# Redesigning an antibody against a Bosea response regulator domain

The starting design is an antibody Fv, a paired heavy and light variable domain, set against a response regulatory domain-containing protein from an unclassified Bosea.

Target: MSSLVVLVVEDDAMIRMDVVSMIEDAGIEVVEASNADEAILLLESRPEITVVFTDIEMPGSMNGLKLAFAVRDRWPPVTIIIASGRIRPQPDEMPTDVTFLRKPYSEASVMEAVRRAA

Starting design: VH: QVQLQQSGPGLVKPSQTLSLTCAISGDSITSENVYWNWIRQSPSRGLEWLGRIQYLGVFANDYALSVKSRITINPDTSKNQFSLQLNSVTPEDTAVYYCARTYETKTSEDVIWGQGTLVTVSS VL: DIQMTQSPSSLSASVGDRVTITCRASQTIYSKLAWYQQKPGKAPKLLIYAASNLASGVPSRFSGSGSGTDFTLTISSLQPEDFATYYCQQDYVGSTFGQGTKVEIK

Folding the sequences together gives this model.
């Protein structure tokens, strides 16, 4: 069984800390990014990343939906989890095989999404 | 400078559809990192956020649970406008309706409001 | 939806008073909270975003604090133009306004 390494992409430091803690407490390695540009650099340098967990509503040059398309295109084996407060694009407006996770998070919901990605 | 101009009828009969339009000048409805909202205000419920649209490369909607079954917010990129449709209205939907442009929480830019439209739901 | 409860619903104060308004969320919203000021016949005006940041052009006598579920708006020295209704708004999951706090002249 290969090790999971989850890249958590979230611009809010407190939300990111909570999600990272939920995943790390389950014994899973986490890599953090505060924006999509940072996430891309980490994906380019860290081939062990197997899961990308991103908020859809991120400010900056690339939102989480754009990031999800970039990940599907450039790193096809990487599993994608998109977190959303209620905004949901149409299925044909999203990359294939994306898992949605609705806010607010619970530890159970986060871990179910991460475990399914394994 | 960004301005929001509202239009639509001020009187709607119960069970009908409330329809309003918000025209945008000085900005584009496809601007990234902004939200296009509908908010209403009544004496009994105060300020109530109804929903918003956001351009993410495609448009996505986000609606308040209390109205989710009755609300639609549509963009019109050719006219640089967005609309509110609220179906099956009752007198409890009587309020002043605002459109508003808001930002991601990390920006310091102000909130831009439309002029407000009083909509009365009465037979 | 996340409920926002403000306290008090109204208060009377004099020019120069320190005024404190609280807002409580039914679940954590982290720091995804804004404060608005509204005067009669006008749309609300943003005062504070992200719990503690002053919006552009807002006087420094306004300050916001808190995170998680408990938030406070403070006016350090009330001015004549500050008599208004104040609202908090969460923006973590959808959006929800508090019921408002009316600040009246004593």
């Amino acid at each position: 069984m290969s090790s999971l390494v989850v890249l958590v992409v979230e611009d809010d430091a407190m939300i990111r800390m909570d999600v990272v803690s939920m995943i790390e407490d389950a014994g899973i390695e986490v890599v953090e990014a505060s924006n999509a540009d940072e996430a891309i650099l980490l994906l380019e340098s860290r081939p062990e990343i197997t899961v990308v967990f991103t908020d859809i509503e991120m400010p900056g040059s690339m939102n989480g939906l754009k990031l999800a398309f970039a990940v599907r295109d450039r790193w096809p084996p990487v599993t994608i989890i998109i977190a959303s407060g209620r905004i949901r694009p149409q299925p044909d407006e999203m990359p294939t095989d994306v898992t949605f996770l609705r806010k607010p998070y619970s530890e159970a919901s986060v871990m179910e999404a991460v475990r399914r990605a394994a | 400078q960004v301005q929001l101009q509202q239009s639509g009828p001020g009187l709607v009969k119960p069970s009908q559809t409330l329809s309003l339009t918000c025209a945008i000048s000085g900005d584009s409805i496809t601007s990234e990192n902004v939200y296009w909202n509908w908010i209403r205000q009544s004496p009994s419920r105060g300020l109530e956020w109804l929903g918003r649209i956001q351009y993410l490369g495609v448009f996505a909607n986000d609606y308040a649970l209390s109205v989710k079954s009755r609300i639609t917010i549509n963009p019109d990129t050719s006219k640089n406008q967005f609309s509110l449709q609220l179906n099956s209205v009752t007198p409890e939907d009587t309020a002043v309706y605002y459109c508003a442009r808001t930002y991601e929480t990390k920006t310091s830019e102000d909130v831009i409001w439309g002029q407000g439209t009083l909509v009365t739901v009465s037979s | 939806d996340i409920q926002m409860t403000q306290s008090p619903s109204s208060l009377s104060a004099s020019v120069g008073d320190r005024v404190t308004i609280t807002c409580r969320a039914s679940q954590t919203i982290y720091s995804k909270l804004a404060w608005y000021q509204q005067k009669p016949g006008k749309a609300p005006k943003l005062l504070i975003y992200a719990a503690s940041n002053l919006a552009s052009g807002v006087p420094s006598r306004f300050s916001g604090s808190g995170s998680g579920t408990d938030f406070t708006l403070t006016i350090s020295s009330l001015q004549p133009e500050d008599f208004a209704t104040y609202y908090c708004q969460q923006d973590y999951v959808g959006s929800t306004f508090g019921q408002g706090t009316k600040v009246e002249i004593k």

Numbering runs sequentially along each chain. Antibody residues are always marked heavy or light, and unmarked residues belong to the target. All structures and outcomes here are computed, not measured in an assay.

The light chain covers the helix carrying M14, I15 and D18, along with nearby D12 and the loop at K103 and P104. The heavy chain reaches I56, N63, K66 and the stretch from R86 to E93. Each round makes substitutions in the reference, the best design so far, and is compared with it.

## Round 1: heavy N61Y + heavy D110I

Predicted affinity increases, and this pair enters the reference. In CDR-H2, heavy N61 only grazed R86, I87 and R88. Heavy Y61 forms a backbone-to-backbone hydrogen bond with R88, while heavy A60 settles against R88 and P89. Heavy position 110 has no steady target contact with either residue. A better-seated CDR-H2 is a plausible explanation, though the two substitutions are not tested separately.

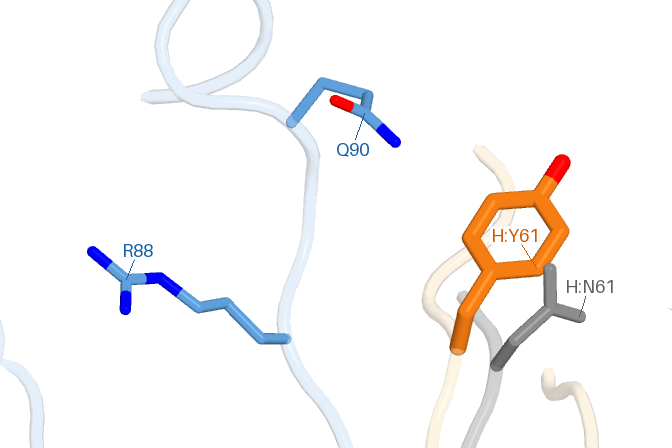
Heavy N61Y near R88 and Q90, with the old side chain gray, the new one orange and target residues blue. These views use one predicted model apiece and draw its polar contacts as dashes; a bond that most other predictions lack is treated as absent in the text.

## Round 2: light Y30R

The result is a large predicted loss. In CDR-L1, light Y30 lies against M14, I15 and D18 and hydrogen-bonds to D18. Arginine could in principle pair with that aspartate, but the variant has no reliable modelled pose. A flexible, charged chain may be a poor replacement for a ring on this partly hydrophobic helix.

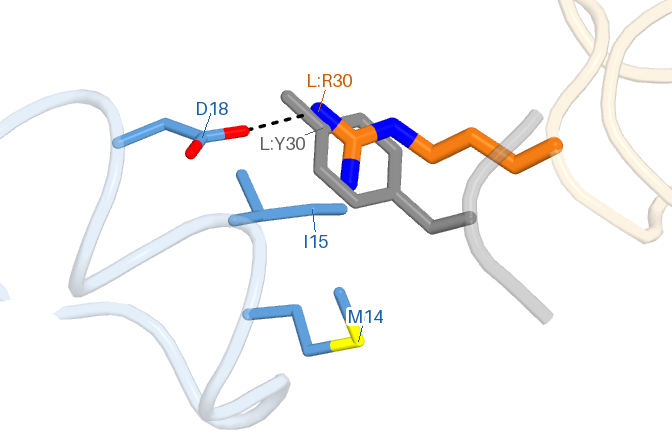
Light Y30R with target residues M14, I15 and D18.

## Round 3: heavy Y35L + heavy Q54A + heavy I110D

The calculation favors this combination, which becomes the reference. Heavy L35 gives up the tyrosine's hydrogen bond to E57 and its contact with R86, but still touches I87. Heavy A54 also keeps I87, and light D91 now meets R86. The restored heavy D110 makes no steady contact. Smaller nonpolar side chains may let the R86–I87 loop fit more closely, but no single substitution can take the credit.

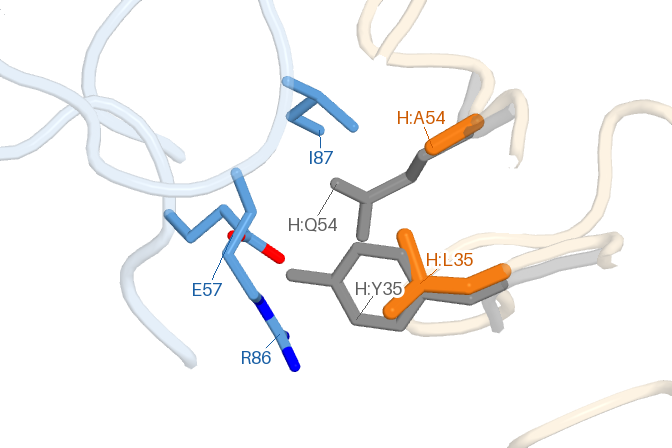
Heavy Y35L and heavy Q54A with E57, R86 and I87.

## Round 4: heavy A54S + heavy Y61L + light Y92P

Predicted affinity falls sharply. The original residues supplied contact with I87, the backbone bond to R88 and, through light Y92, contact with I15, K103 and P104. No dependable pose emerges to show what survives. Proline removes an aromatic ring and constrains the CDR-L3 backbone, making it a suspect, although either heavy substitution could contribute.

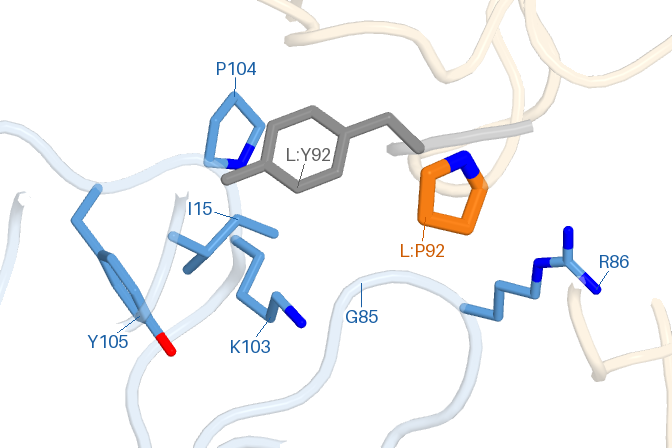
Light Y92P with I15, G85, R86, K103, P104 and Y105.

## Round 5: light Y92F

This substitution is disfavored by the calculation. Phenylalanine keeps the contacts with I15 and K103 but loses P104. The only chemical difference is the hydroxyl, which has no identified hydrogen bond to the target, so it may help by extending or positioning the ring.

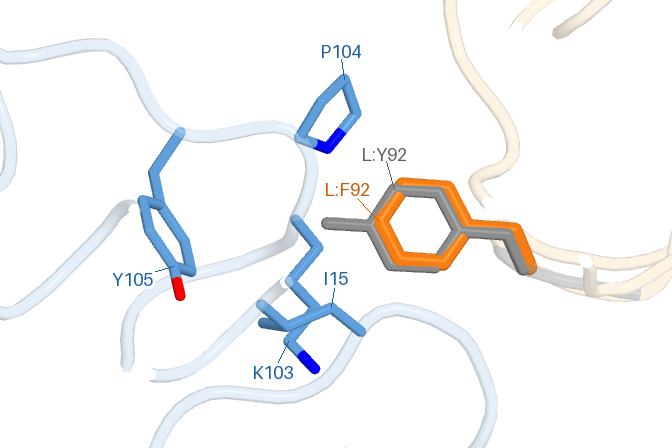
Light Y92F with I15, K103, P104 and Y105.

## Round 6: heavy Y61S + light Q27Y + light V93W

Together these give a predicted loss. Heavy S61 keeps the backbone bond to R88, which therefore does not require tyrosine. Light Y27 rests on P104, which glutamine only brushed. Light W93 retains valine's contacts with K103 and P104, adds G85 and hydrogen-bonds to the K103 backbone.

Elsewhere, heavy D62 loses I87, light D91 loses R86, and heavy K68 approaches the similarly charged R102. The larger rings may gain local contact at the expense of the overall fit.

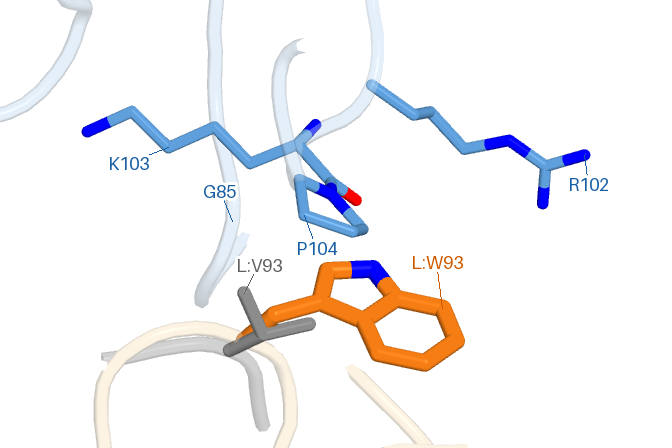
Light V93W with G85, R102, K103 and P104.

## Round 7: heavy A54T

Predicted affinity decreases. Threonine still touches I87, but heavy L35 and heavy R52 no longer do. R86 moves away from heavy R52, gaining salt bridges with heavy D62 and light D1 and contact with heavy L65. Those additions do not compensate, suggesting that a branched side chain here disturbs the fit around I87.

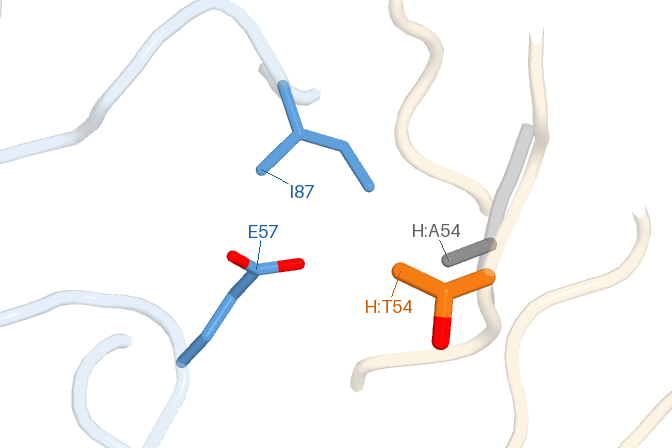
Heavy A54T with E57 and I87.

## Round 8: heavy R52E

The charge reversal is disfavored by the calculation. Heavy R52 sat close to the positive R86, and glutamate turns that pairing into a salt bridge while keeping contact with I87. However, it also lies near the negative E57. Heavy E104 loses its own salt bridge to R86, light D91 loses contact with R86, and heavy L35 loses I87. The new acid appears to compete with existing partners and trade one repulsion for another.

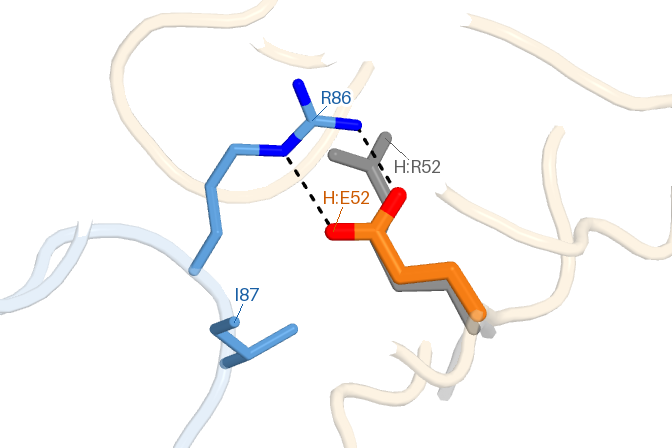
Heavy R52E with R86 and I87.

## Round 9: light Y30A

A large predicted loss follows. Alanine still touches M14 and I15, but the contact and hydrogen bond with D18 disappear, and light Y92 loses P104. A methyl group seems too small to span the helix face as tyrosine does.

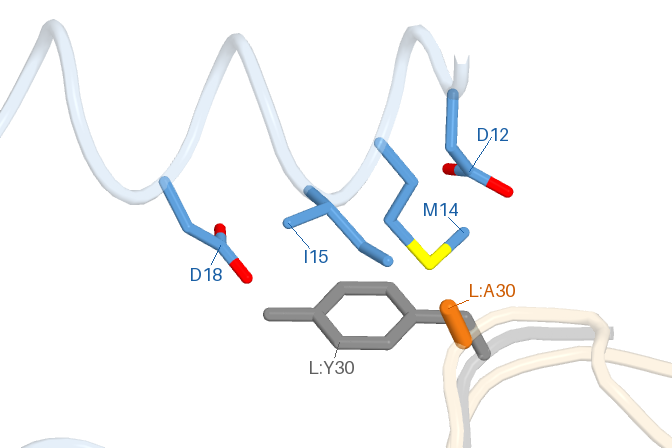
Light Y30A with D12, M14, I15 and D18.

## Round 10: light Y92N

Predicted affinity drops steeply. Where tyrosine lay against I15, K103 and P104, asparagine only skims I15, G85 and R86. The salt bridge from light K32 to D12 goes too, as does the contact between light D91 and R86. Set beside the milder cost of phenylalanine, this suggests that the ring does much of the work.

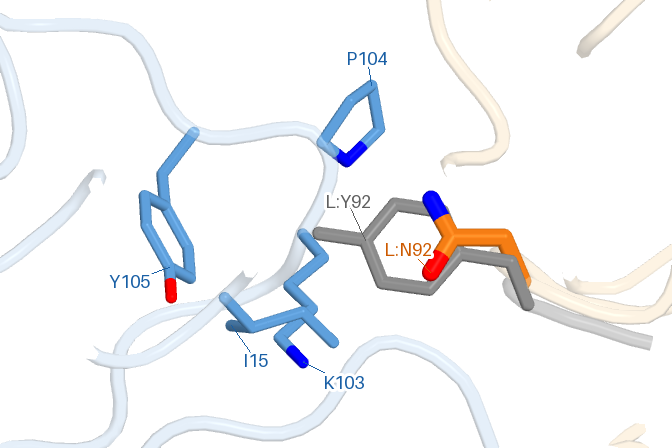
Light Y92N with I15, K103, P104 and Y105.

## Round 11: heavy L56W + heavy V58K

The calculation strongly disfavors this pair. In the reference, heavy L56 nestles among I56, N63, L65 and I87, with a backbone hydrogen bond to N63, while heavy V58 touches E93. The variant cannot be placed with confidence. Tryptophan may be too bulky, or lysine may be unsuitable despite the nearby acid, and this round cannot separate the two.

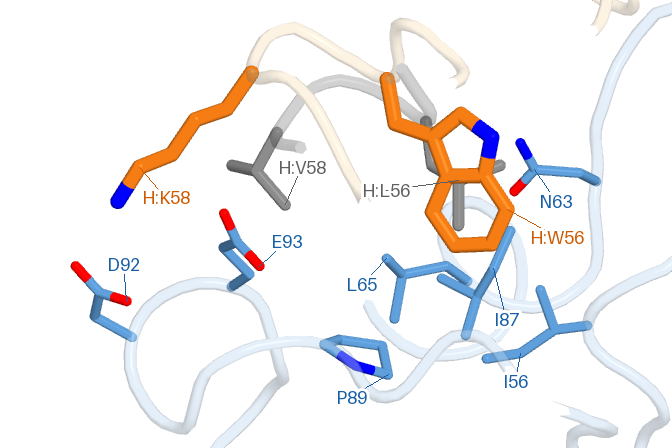
Heavy L56W and heavy V58K with I56, N63, L65, I87, P89, D92 and E93.

## Round 12: heavy L56E

Here the predicted loss is large. Glutamate forms a salt bridge with R86 but gives up all of leucine's contacts, including the bond to N63. Heavy L35, heavy R52 and heavy A54 all lose I87, while light K32 gains contact with D12. The charged side chain probably cannot settle into the largely hydrophobic patch that leucine fills.

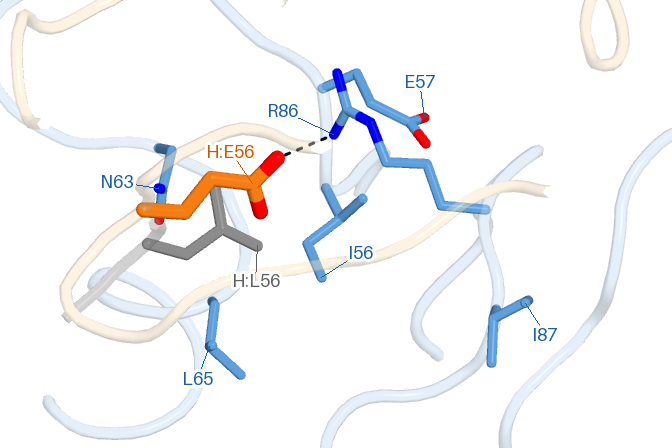
Heavy L56E with I56, E57, N63, L65, R86 and I87.

## Round 13: heavy K106F + light Y92F

Predicted affinity goes down. In CDR-H3, heavy K106 had marginal contact with P59, and phenylalanine finds no steady partner. Light F92 again keeps I15 and K103 but misses P104, while heavy E104 and light D91 lose their interactions with R86. Light Y92F was already disfavored alone, and heavy K106F does not rescue it.

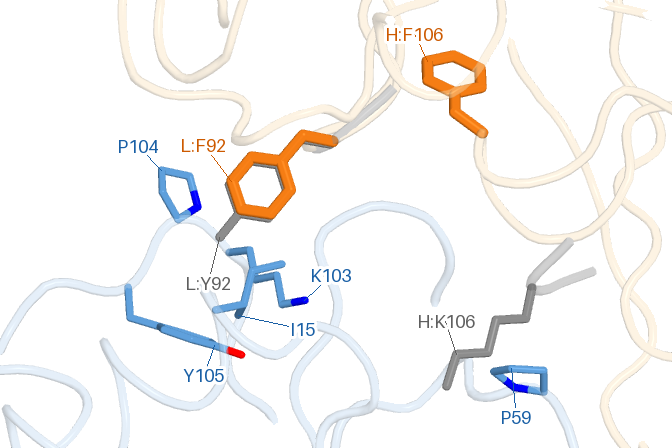
Light Y92F and heavy K106F with I15, P59, K103, P104 and Y105.

## Round 14: heavy V58R

This substitution is strongly disfavored by the calculation. Valine rested against E93, a seemingly natural partner for arginine, yet no trustworthy pose results. Together with the lysine variant in round 11, this suggests that a long, positive side chain fits poorly here.

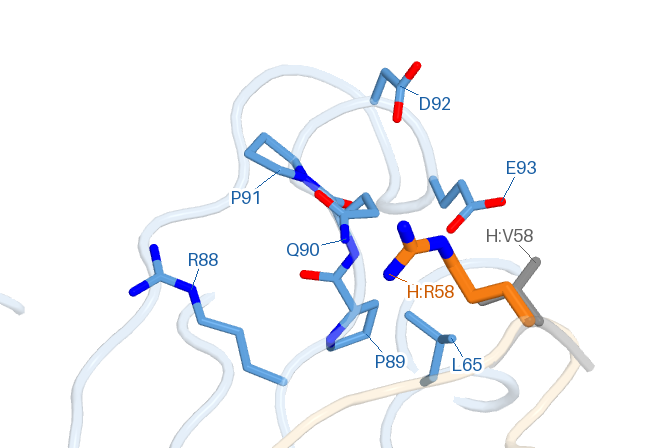
Heavy V58R laid onto the earlier design's pose, with L65, R88, P89, Q90, P91, D92 and E93.

## Round 15: heavy T102V

The result is a predicted gain, and the variant becomes the reference. Neither threonine nor valine at this CDR-H3 position makes steady target contact, although heavy R52 shifts its contact from I87 to R86. Replacing a hydroxyl with a methyl might improve packing within the antibody, but the interface contacts do not explain the gain.

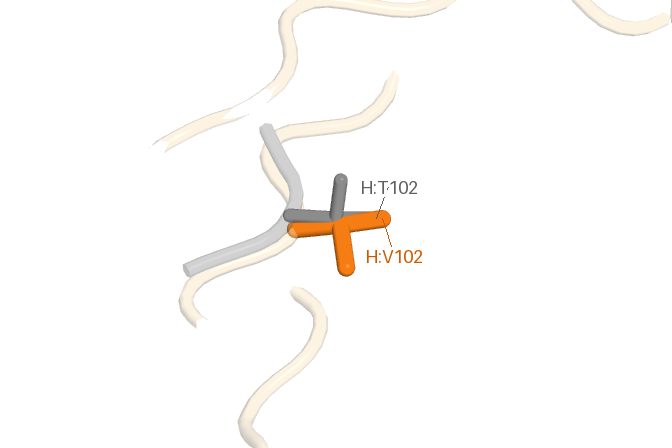
Heavy T102V, with no target residue close enough to be drawn.

## Round 16: light Y30L

Predicted affinity decreases sharply. Leucine keeps only I15, losing M14 and the contact and hydrogen bond with D18. Light Y92 also loses I15, heavy A54 loses I87, and light D91 loses R86. Hydrophobicity alone seems insufficient: like arginine and alanine, leucine lacks tyrosine's combination of a flat ring and a polar tip.

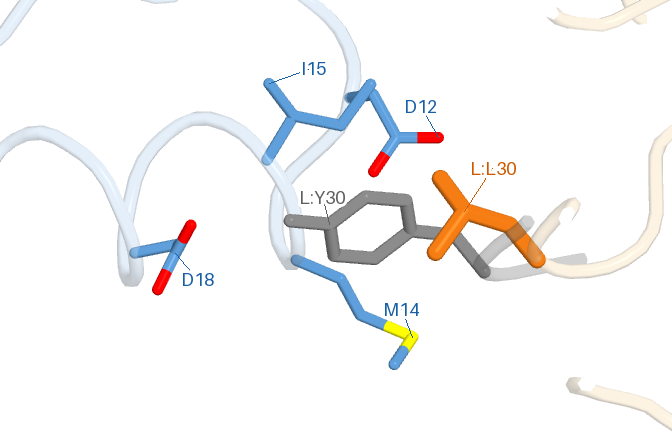
Light Y30L with D12, M14, I15 and D18.

## The final design and what the target wants

The best design is the one from round 15, carrying heavy Y35L + Q54A + N61Y + T102V with an unchanged light chain. It has a confidently modelled interface and a large predicted gain over the start.

Final design: VH: QVQLQQSGPGLVKPSQTLSLTCAISGDSITSENVLWNWIRQSPSRGLEWLGRIAYLGVFAYDYALSVKSRITINPDTSKNQFSLQLNSVTPEDTAVYYCARVYETKTSEDVIWGQGTLVTVSS VL: DIQMTQSPSSLSASVGDRVTITCRASQTIYSKLAWYQQKPGKAPKLLIYAASNLASGVPSRFSGSGSGTDFTLTISSLQPEDFATYYCQQDYVGSTFGQGTKVEIK

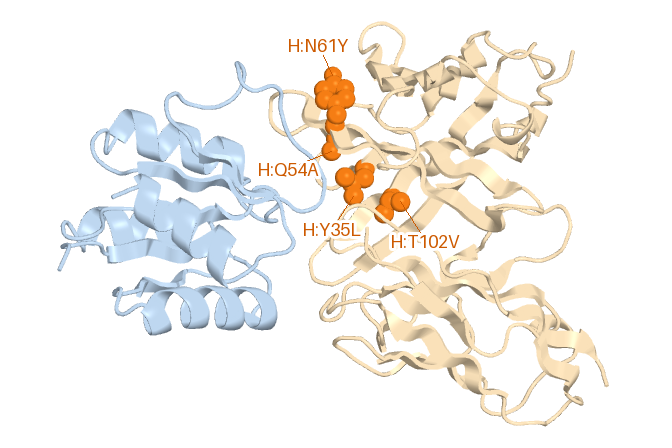
The final complex, with the target pale blue, the binder pale orange and side chains that differ from the start shown as orange spheres.

On the light chain, the predictions favor tyrosine at both light 30 and light 92. The first spans M14 and I15 and hydrogen-bonds to D18, and the second links I15 to K103 and P104. Every replacement tried lowers predicted affinity, even phenylalanine at light 92.

On the heavy chain, they favor compact nonpolar side chains: heavy L35 and heavy A54 against I87, heavy L56 between I56, N63 and I87, and heavy V58 beside E93. Heavy Y61 holds R88 through the backbone, and heavy V102 appears to help indirectly.

Salt bridges complete the modelled interface, joining heavy E104 and light D91 to R86, heavy D62 to R102, and light K32 to D12, though none is tested by direct substitution. The predictions argue against adding acids at heavy 52 or heavy 56, long basic residues at heavy 58, or branching at heavy 54. On this surface, a new salt bridge is no predicted improvement when it comes at the cost of the fit around I87.